Nanobody variants against a HigA family antidote protein

The site on this bacterial HigA family addiction module antidote protein presented a mixed chemical problem. Its helices carried acidic side chains alongside methionine and phenylalanines, while an adjoining loop offered charges of both signs and exposed backbone. A binder had to cover the nonpolar surface without leaving polar groups buried and unpaired.

The target sequence was: MSIPNIHKREIPPTHPGEMLREDFMPDYHLPPTSLASALGVSRQTVHDLLKEKRAVTPLMALRLSRLFGNSPEFWSRAQQSRNLWESERQYFNDLDHIHPLTPQY

The starting nanobody (VHH) sequence was: ELQLVESGGGLVQAGGSLTVSCAASGRTISDFLMGWSRQAPGKERELVAVITIFGRTKYADTVKGRFTISRDNAKNTLYLQMNSLKPEDTAMYYCAAGDYYNGYLEYWGQGTQVTVSG

Co-folded model of the target and the binder:
């Protein structure tokens, strides 16, 4: 028996900005101005990211990966999961009209 | 594959404390988002606490300040310390695990009953 194809999320995916603010920066005692300098970006860019108003782009994923030593894919996966969850909520009524096809073998 | 077995449930007086445990096998719990959910008869399942792969914890408002989730990676065991218990905390408590990135909890234990009287 295959695993059931149930895609309901039990927990909202964590925004990469929340991860950065709560899970990464405290371990290094890293204030936002120091983070901006270390990443080579503006203070406003860091502010928007930490406020969850700005997405992690592929370039930002690479910058964060270099700084924190994890993979760029860690950051990109986190952002993608968050994006999908937000889009599911925003467009539920549109998506509810789309029904699965039955494969013809 | 990851298997989860809860224990430590029981009957406790209102205002009392209880710790439930979740022994994991097959996989290392530090690789997963881990959580505790509860379900009372006739009610929907409620997620009460989670702990991320980085050790950060989140709680439902109904249990904040009273419940503490923790893990012991050496014993591959998850805990829920429940203090100041109320009759409305009466439920079957389930250990759960899933992928941190996407928020799906795909692995579930059989549950342990907690009954708060009084």
């Amino acid at each position: 028996m295959s695993i059931p194809n149930i895609h309901k999320r039990e927990i909202p995916p964590t925004h990469p900005g929340e991860m950065l603010r709560e899970d990464f920066m405290p371990d290094y005692h890293l204030p936002p101005t120091s983070l901006a300098s270390a990443l080579g970006v503006s203070r406003q860019t860091v502010h928007d990211l930490l406020k969850e108003k700005r997405a992690v782009t592929p370039l930002m994923a690479l910058r964060l990966s270099r700084l924190f030593g994890n993979s760029p894919e860690f950051w990109s996966r986190a952002q993608q999961s968050r994006n999908l969850w937000e889009s599911e909520r925003q467009y539920f009524n549109d998506l509810d009209h789309i029904h699965p096809l039955t494969p013809q073998y | 594959e990851l298997q989860l077995v809860e224990s430590g449930g029981g009957l406790v007086q209102a205002g009392g404390s209880l710790t439930v445990s979740c022994a994991a096998s097959g996989r290392t719990i530090s690789d997963f988002l881990m959580g505790w959910s509860r379900q009372a008869p006739g009610k929907e399942r409620e997620l009460v606490a989670v702990i991320t792969i980085f050790g950060r914890t989140k709680y439902a408002d109904t249990v904040k300040g009273r419940f503490t989730i923790s893990r012991d990676n050496a014993k591959n065991t998850l805990y829920l310390q429940m203090n100041s218990l109320k009759p409305e905390d009466t439920a079957m408590y389930y250990c759960a695990a899933g992928d941190y990135y996407n928020g799906y909890l795909e692995y579930w234990g059989q549950g342990t009953q907690v009954t708060v009287s009084g």

All structures and binding effects here were computed, and only experiments could confirm them. Residues are numbered sequentially along each chain, without an antibody numbering scheme. Each design was made from the incumbent, the best design up to that point, and compared with it. Every substitution was in the binder.

The first design combined R56Y in CDR2 with D99H in CDR3, and predicted binding was far weaker. In the starting design, R56 had lain against target E18 and E22 and formed salt bridges with E18 and D23, while binder D99 had paired with target R77. The variant could not be placed reliably on the target. Loss of charge pairing was a plausible cause, but the shares of the two substitutions could not be separated.

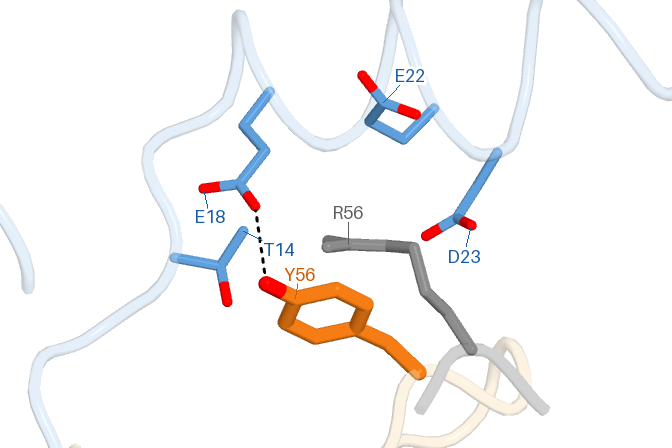
R56Y is shown with the old side chain in gray, the new one in orange, and target T14, E18, E22 and D23 in blue. These views use one predicted model apiece and draw its polar contacts as dashes; some don't hold up in repeat predictions, and the text doesn't count them.

R56G, made alone, sharply decreased predicted affinity. Glycine left no side chain to reach the target's acidic cluster of E18, E22 and D23, and no dependable pose emerged. Replacing this arginine could therefore cause a large loss even with binder D99 intact.

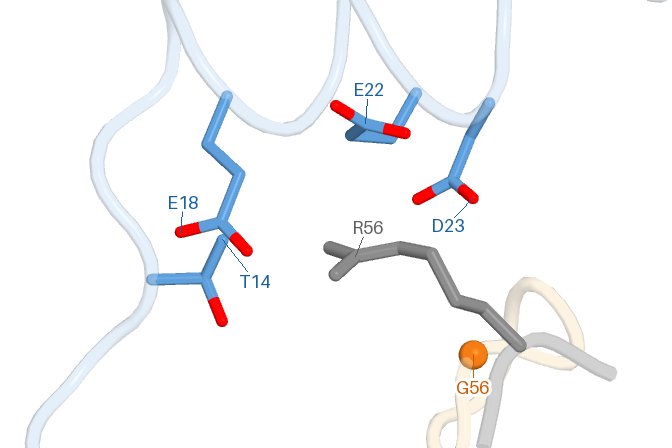
R56G is shown with target T14, E18, E22 and D23.

R56H was predicted to weaken binding, though less severely than glycine. Its binding geometry was also uncertain. Histidine is shorter than arginine and mostly uncharged at neutral pH, so it probably made a poor replacement for the salt bridges to target E18 and D23.

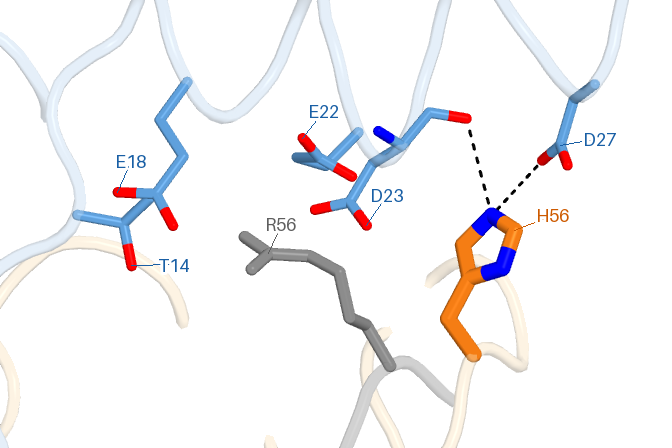
R56H appears beside target T14, E18, E22, D23 and D27.

With F54V in CDR2, the design underperformed the incumbent by a wide margin in silico. The binder's phenylalanine had rested against target D23, F24 and F74, a largely aromatic patch. No trustworthy pose was found for the variant, but valine was presumably too small to cover that surface.

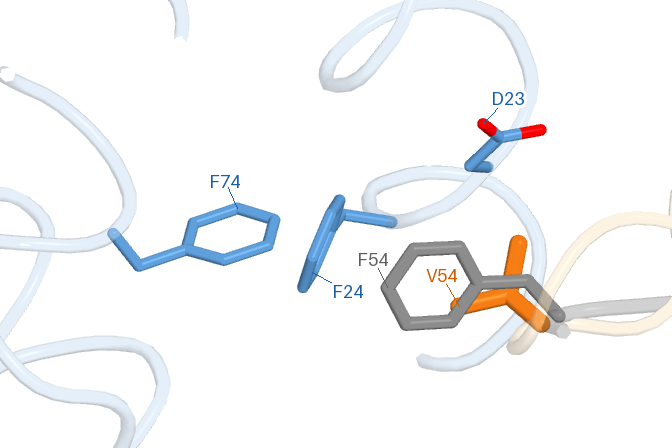
F54V is shown with target D23, F24 and F74.

F54I also made predicted binding much weaker and left the pose unresolved. Isoleucine is larger than valine and strongly hydrophobic, so greasiness alone seemed insufficient. The patch around target F24 and F74 appeared to suit the reach and flat face of a ring.

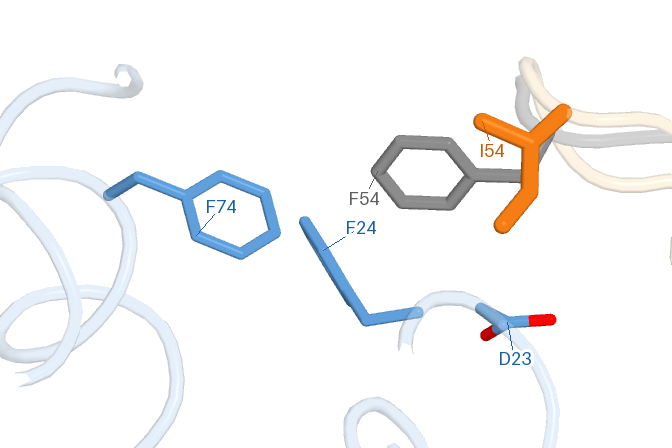
F54I, laid onto the earlier design's pose, is shown with target D23, F24 and F74.

Y104F in CDR3 left predicted affinity essentially unchanged. Phenylalanine lay along target H7, K8 and R9 just as tyrosine had, suggesting that the hydroxyl contributed little. Elsewhere, binder V50 lost contact with target I11, and binder Y101 lost its backbone hydrogen bond to target S81, with no evident net cost. The starting design remained the incumbent.

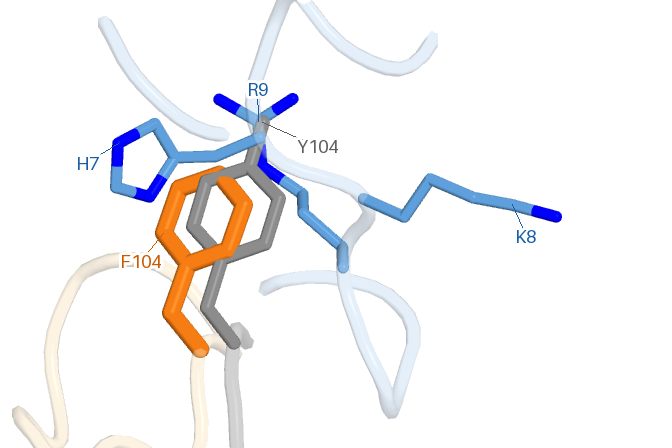
Y104F appears beside target H7, K8 and R9.

Y101F in CDR3 greatly increased predicted affinity, and this design became the incumbent. The tyrosine had contacted target F74, R77 and A78, with a hydrogen bond from its backbone to S81. Phenylalanine kept the packing and added target M19, although the hydrogen bond disappeared. Burying a hydroxyl is costly unless it finds a partner, so removing it may have let the ring settle better against the target's nonpolar M19 and F74.

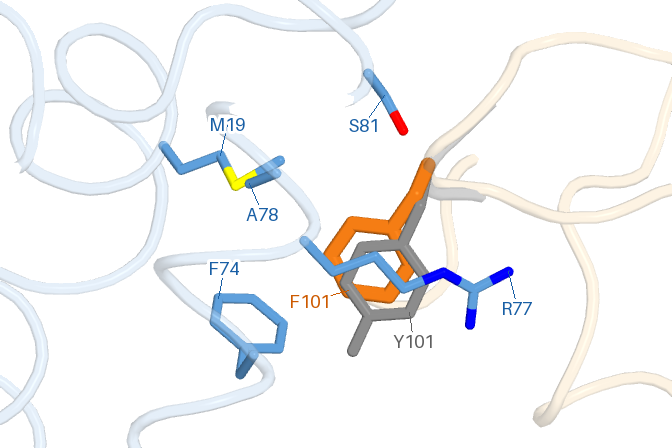
Y101F is shown with target M19, F74, R77, A78 and S81.

On that background, R56N was expected to hurt binding. Asparagine made a hydrogen bond to target D23 but gave up arginine's salt bridges and its packing against target E18 and E22. Binder Y100 picked up a contact with target T14. A short, neutral amide apparently supplied only part of what the long, charged side chain had provided.

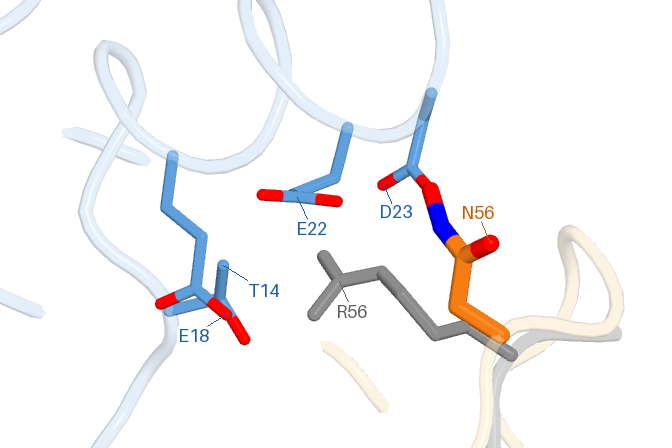
R56N is shown with target T14, E18, E22 and D23.

Pairing L33W in CDR1 with R56S gave far weaker predicted binding. Binder L33 had touched target I11, and R56 had engaged the acidic cluster, but the variant had no reliable pose for comparison. Losing arginine fitted the earlier results. Whether the bulky tryptophan added to the damage could not be determined.

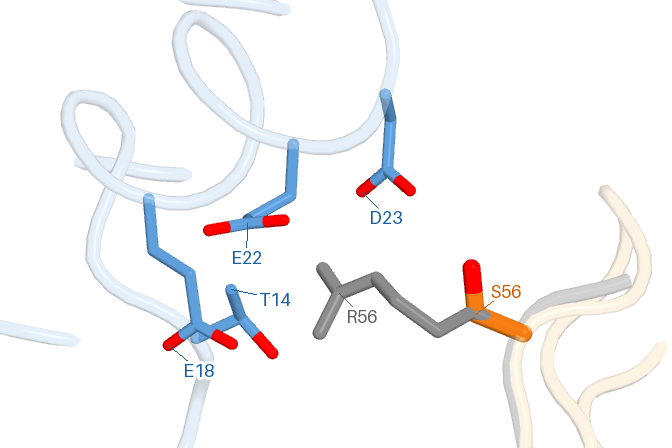
R56S, laid onto the earlier design's pose, appears with target T14, E18, E22 and D23.

G103N in CDR3 caused a large decrease in predicted affinity. The glycine had formed backbone-to-backbone hydrogen bonds with target E10 and I11. Asparagine instead leaned on I11 and hydrogen-bonded to its backbone, while the pose shifted and binder F101 regained the backbone bond to target S81. Adding a side chain probably disrupted the close approach of the main chains.

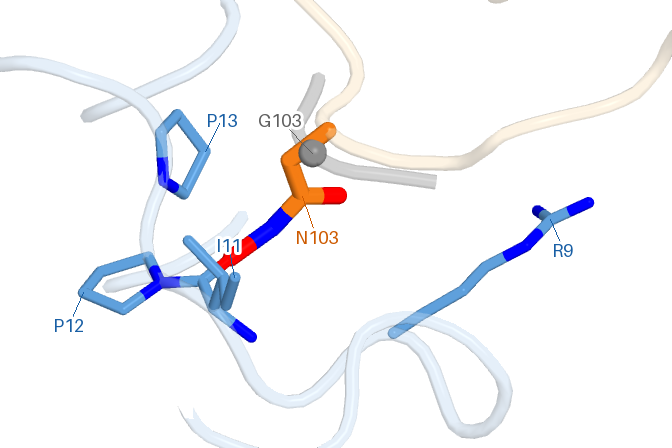
G103N is shown with target R9, I11, P12 and P13.

L105M in CDR3 performed about as well as the incumbent in silico and was not kept. Methionine contacted target E10 as leucine had, although binder L47 lost its contact with target I11. Either of these similarly sized nonpolar side chains seemed adequate here.

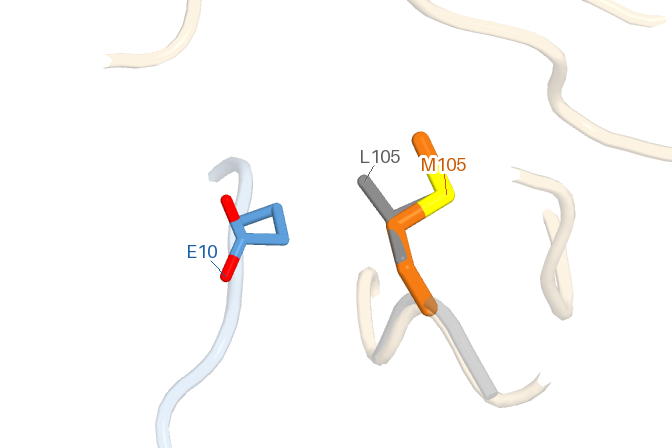
L105M appears beside target E10.

N102T in CDR3 was predicted to strengthen binding, and it joined Y101F in the incumbent. Both asparagine and threonine made a backbone hydrogen bond to target R9, so the contacts did not explain the gain. Threonine's branched side chain might have steadied the binder's loop, but that remained conjecture.

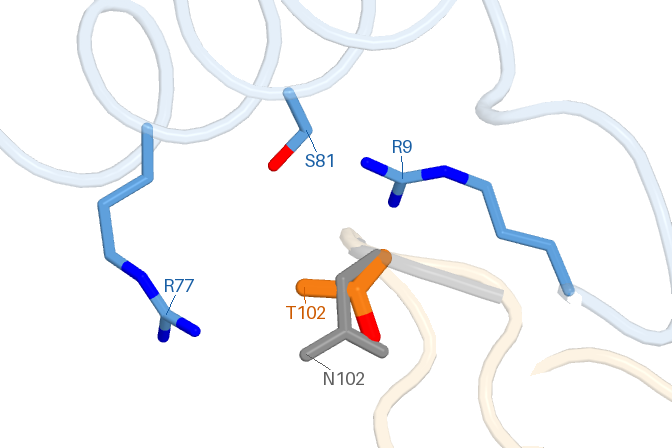
N102T is shown with target R9, R77 and S81.

T102W underperformed the new incumbent in silico. Tryptophan preserved the backbone bond to target R9 and added packing against target I3, Q80, S81 and L84. The wider contact did not account for the loss, and accommodating the large ring may have cost more than it returned. Threonine stayed.

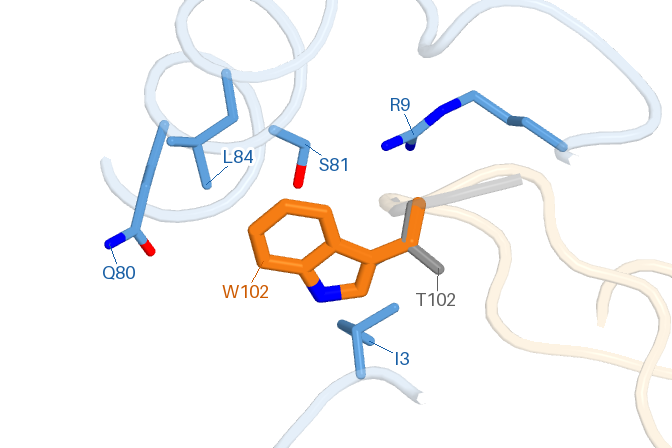
T102W is shown with target I3, R9, Q80, S81 and L84.

Y100F and E106D, made together in CDR3, increased predicted affinity, and both were carried forward. Binder Y100 had contacted target M19, whereas F100 reached T14 as well. Binder E106 had lacked a stable partner on the target, whereas the shorter D106 hydrogen-bonded to target H7. Better packing, the new polar contact or both could have been responsible, since neither substitution was tested alone.

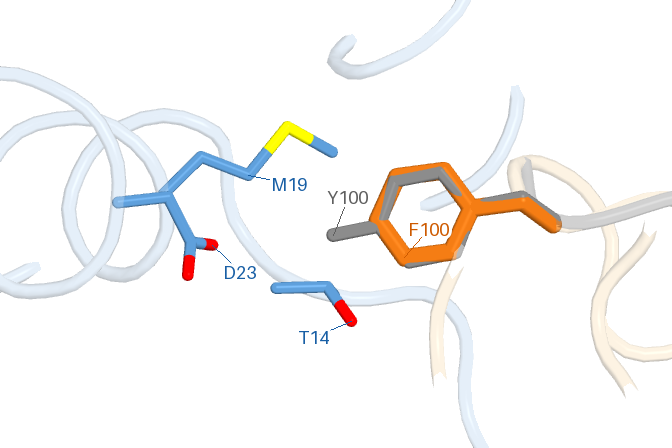
Y100F appears beside target T14, M19 and D23.

Combining F54V with Y104Q made predicted binding much weaker. Valine retained contact with target D23 but lost F24 and F74, and glutamine retained target R9 but lost H7 and K8. Binder R56 gained packing against target D23, but binder L47, F101 and D106 lost their respective contacts with target E10, M19 and H7. F54V had already been very costly alone in an earlier background, so glutamine's share was unclear.

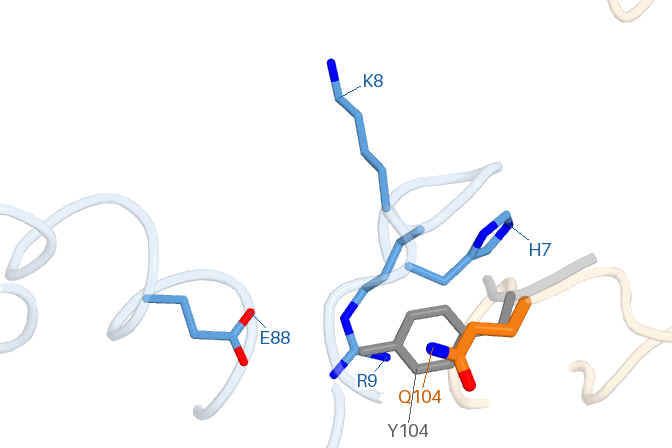
Y104Q is shown with target H7, K8, R9 and E88.

T102W, now made alongside the retained F100 and D106, again decreased predicted affinity. The backbone bond to target R9 persisted, and the ring touched target S81 and L84. Binder Y104 gained a hydrogen bond to target R9, while binder L47 lost contact with target E10. In both backgrounds, then, threonine was favored despite touching less of the target.

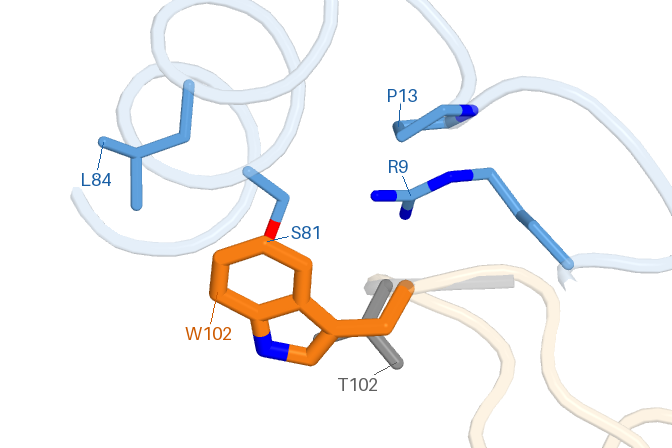
T102W appears beside target R9, P13, S81 and L84.

Y104Q together with L105R was expected to hurt binding. Glutamine made no lasting contact where tyrosine had covered target H7, K8 and R9, and arginine lay against target I11 where leucine had met E10. Binder G103 lost its backbone bond with target E10, and binder L47 and F101 lost contact with target E10 and M19, respectively. The hold on the target's loop seemed to loosen, though neither substitution could be blamed individually.

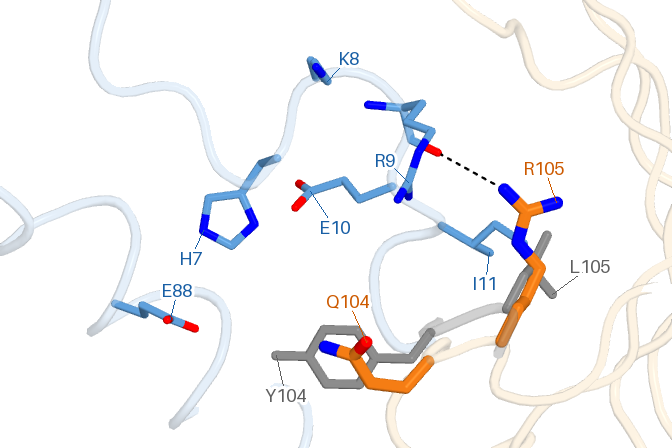
Y104Q and L105R are shown with target H7, K8, R9, E10, I11 and E88.

F54R was predicted to weaken binding greatly. Arginine stayed against target D23, hydrogen-bonded to its backbone and formed a salt bridge with target D27, but the contacts with F24 and F74 were gone. The new polar interactions apparently could not replace aromatic packing, consistent with the valine and isoleucine results.

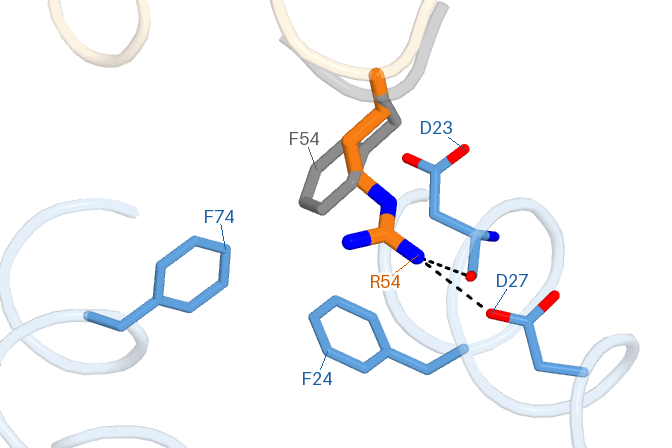
F54R is shown with target D23, F24, D27 and F74.

With G103W, predicted affinity decreased steeply. Tryptophan pressed against target I11, P12 and P13 in a shifted pose, and glycine's backbone pairing was lost. So were the salt bridge from binder R45 to target E10 and the contacts of binder L47 with E10 and binder F101 with target M19. A new contact from binder K58 to target I11 and a backbone bond from F101 to target S81 did not compensate. As with asparagine, the original pose seemed to leave no room for the side chain.

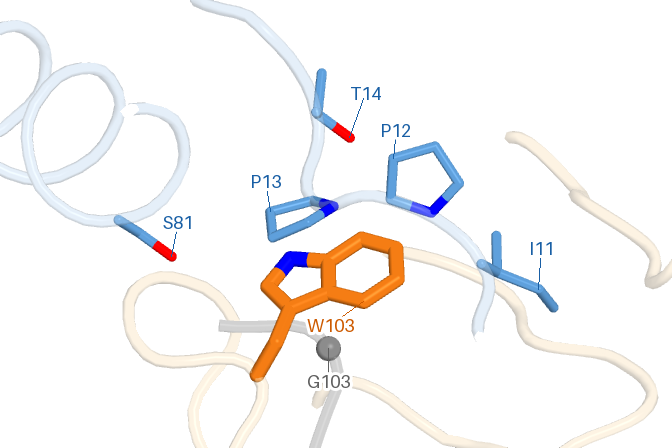
G103W appears beside target I11, P12, P13, T14 and S81.

The best design overall carried Y100F, Y101F, N102T and E106D, all in CDR3. Its predicted binding was far stronger than that of the starting design, and its interface was modelled with confidence.

Its sequence was: ELQLVESGGGLVQAGGSLTVSCAASGRTISDFLMGWSRQAPGKERELVAVITIFGRTKYADTVKGRFTISRDNAKNTLYLQMNSLKPEDTAMYYCAAGDFFTGYLDYWGQGTQVTVSG

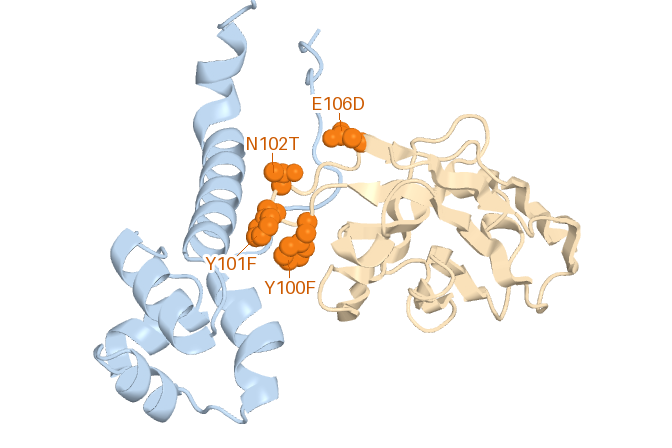
The whole final complex is shown with the target in pale blue, the binder in pale orange, and the side chains that differ from the start as orange spheres.

On the target's helices, the predictions favored aromatic rings flanked by complementary charges. Binder F54 covered target F24 and F74, binder F101 met target M19, F74, R77 and A78, and binder F100 lay against target T14 and M19. Phenylalanine in place of tyrosine at 101 gave the clearest gain, whereas F100 was supported only in combination with D106. The target's acidic cluster was best served by arginine at binder position 56. Binder K58 and D99 also formed salt bridges, with target E18 and R77 respectively, although neither was tested alone.

Along the target's loop, the predictions favored close backbone pairing, with glycine at binder position 103 and threonine at 102. Either tyrosine or phenylalanine at 104 suited target H7, K8 and R9, and either leucine or methionine served at 105. Around these, binder R45, L47 and W108 met target E10, binder L33 and V50 met target I11, and binder D106 bonded to target H7. The computed results argued against removing the ring at 54, putting a shorter or neutral residue at 56, adding a side chain at 103 or placing tryptophan at 102, even when the replacement made new contacts of its own.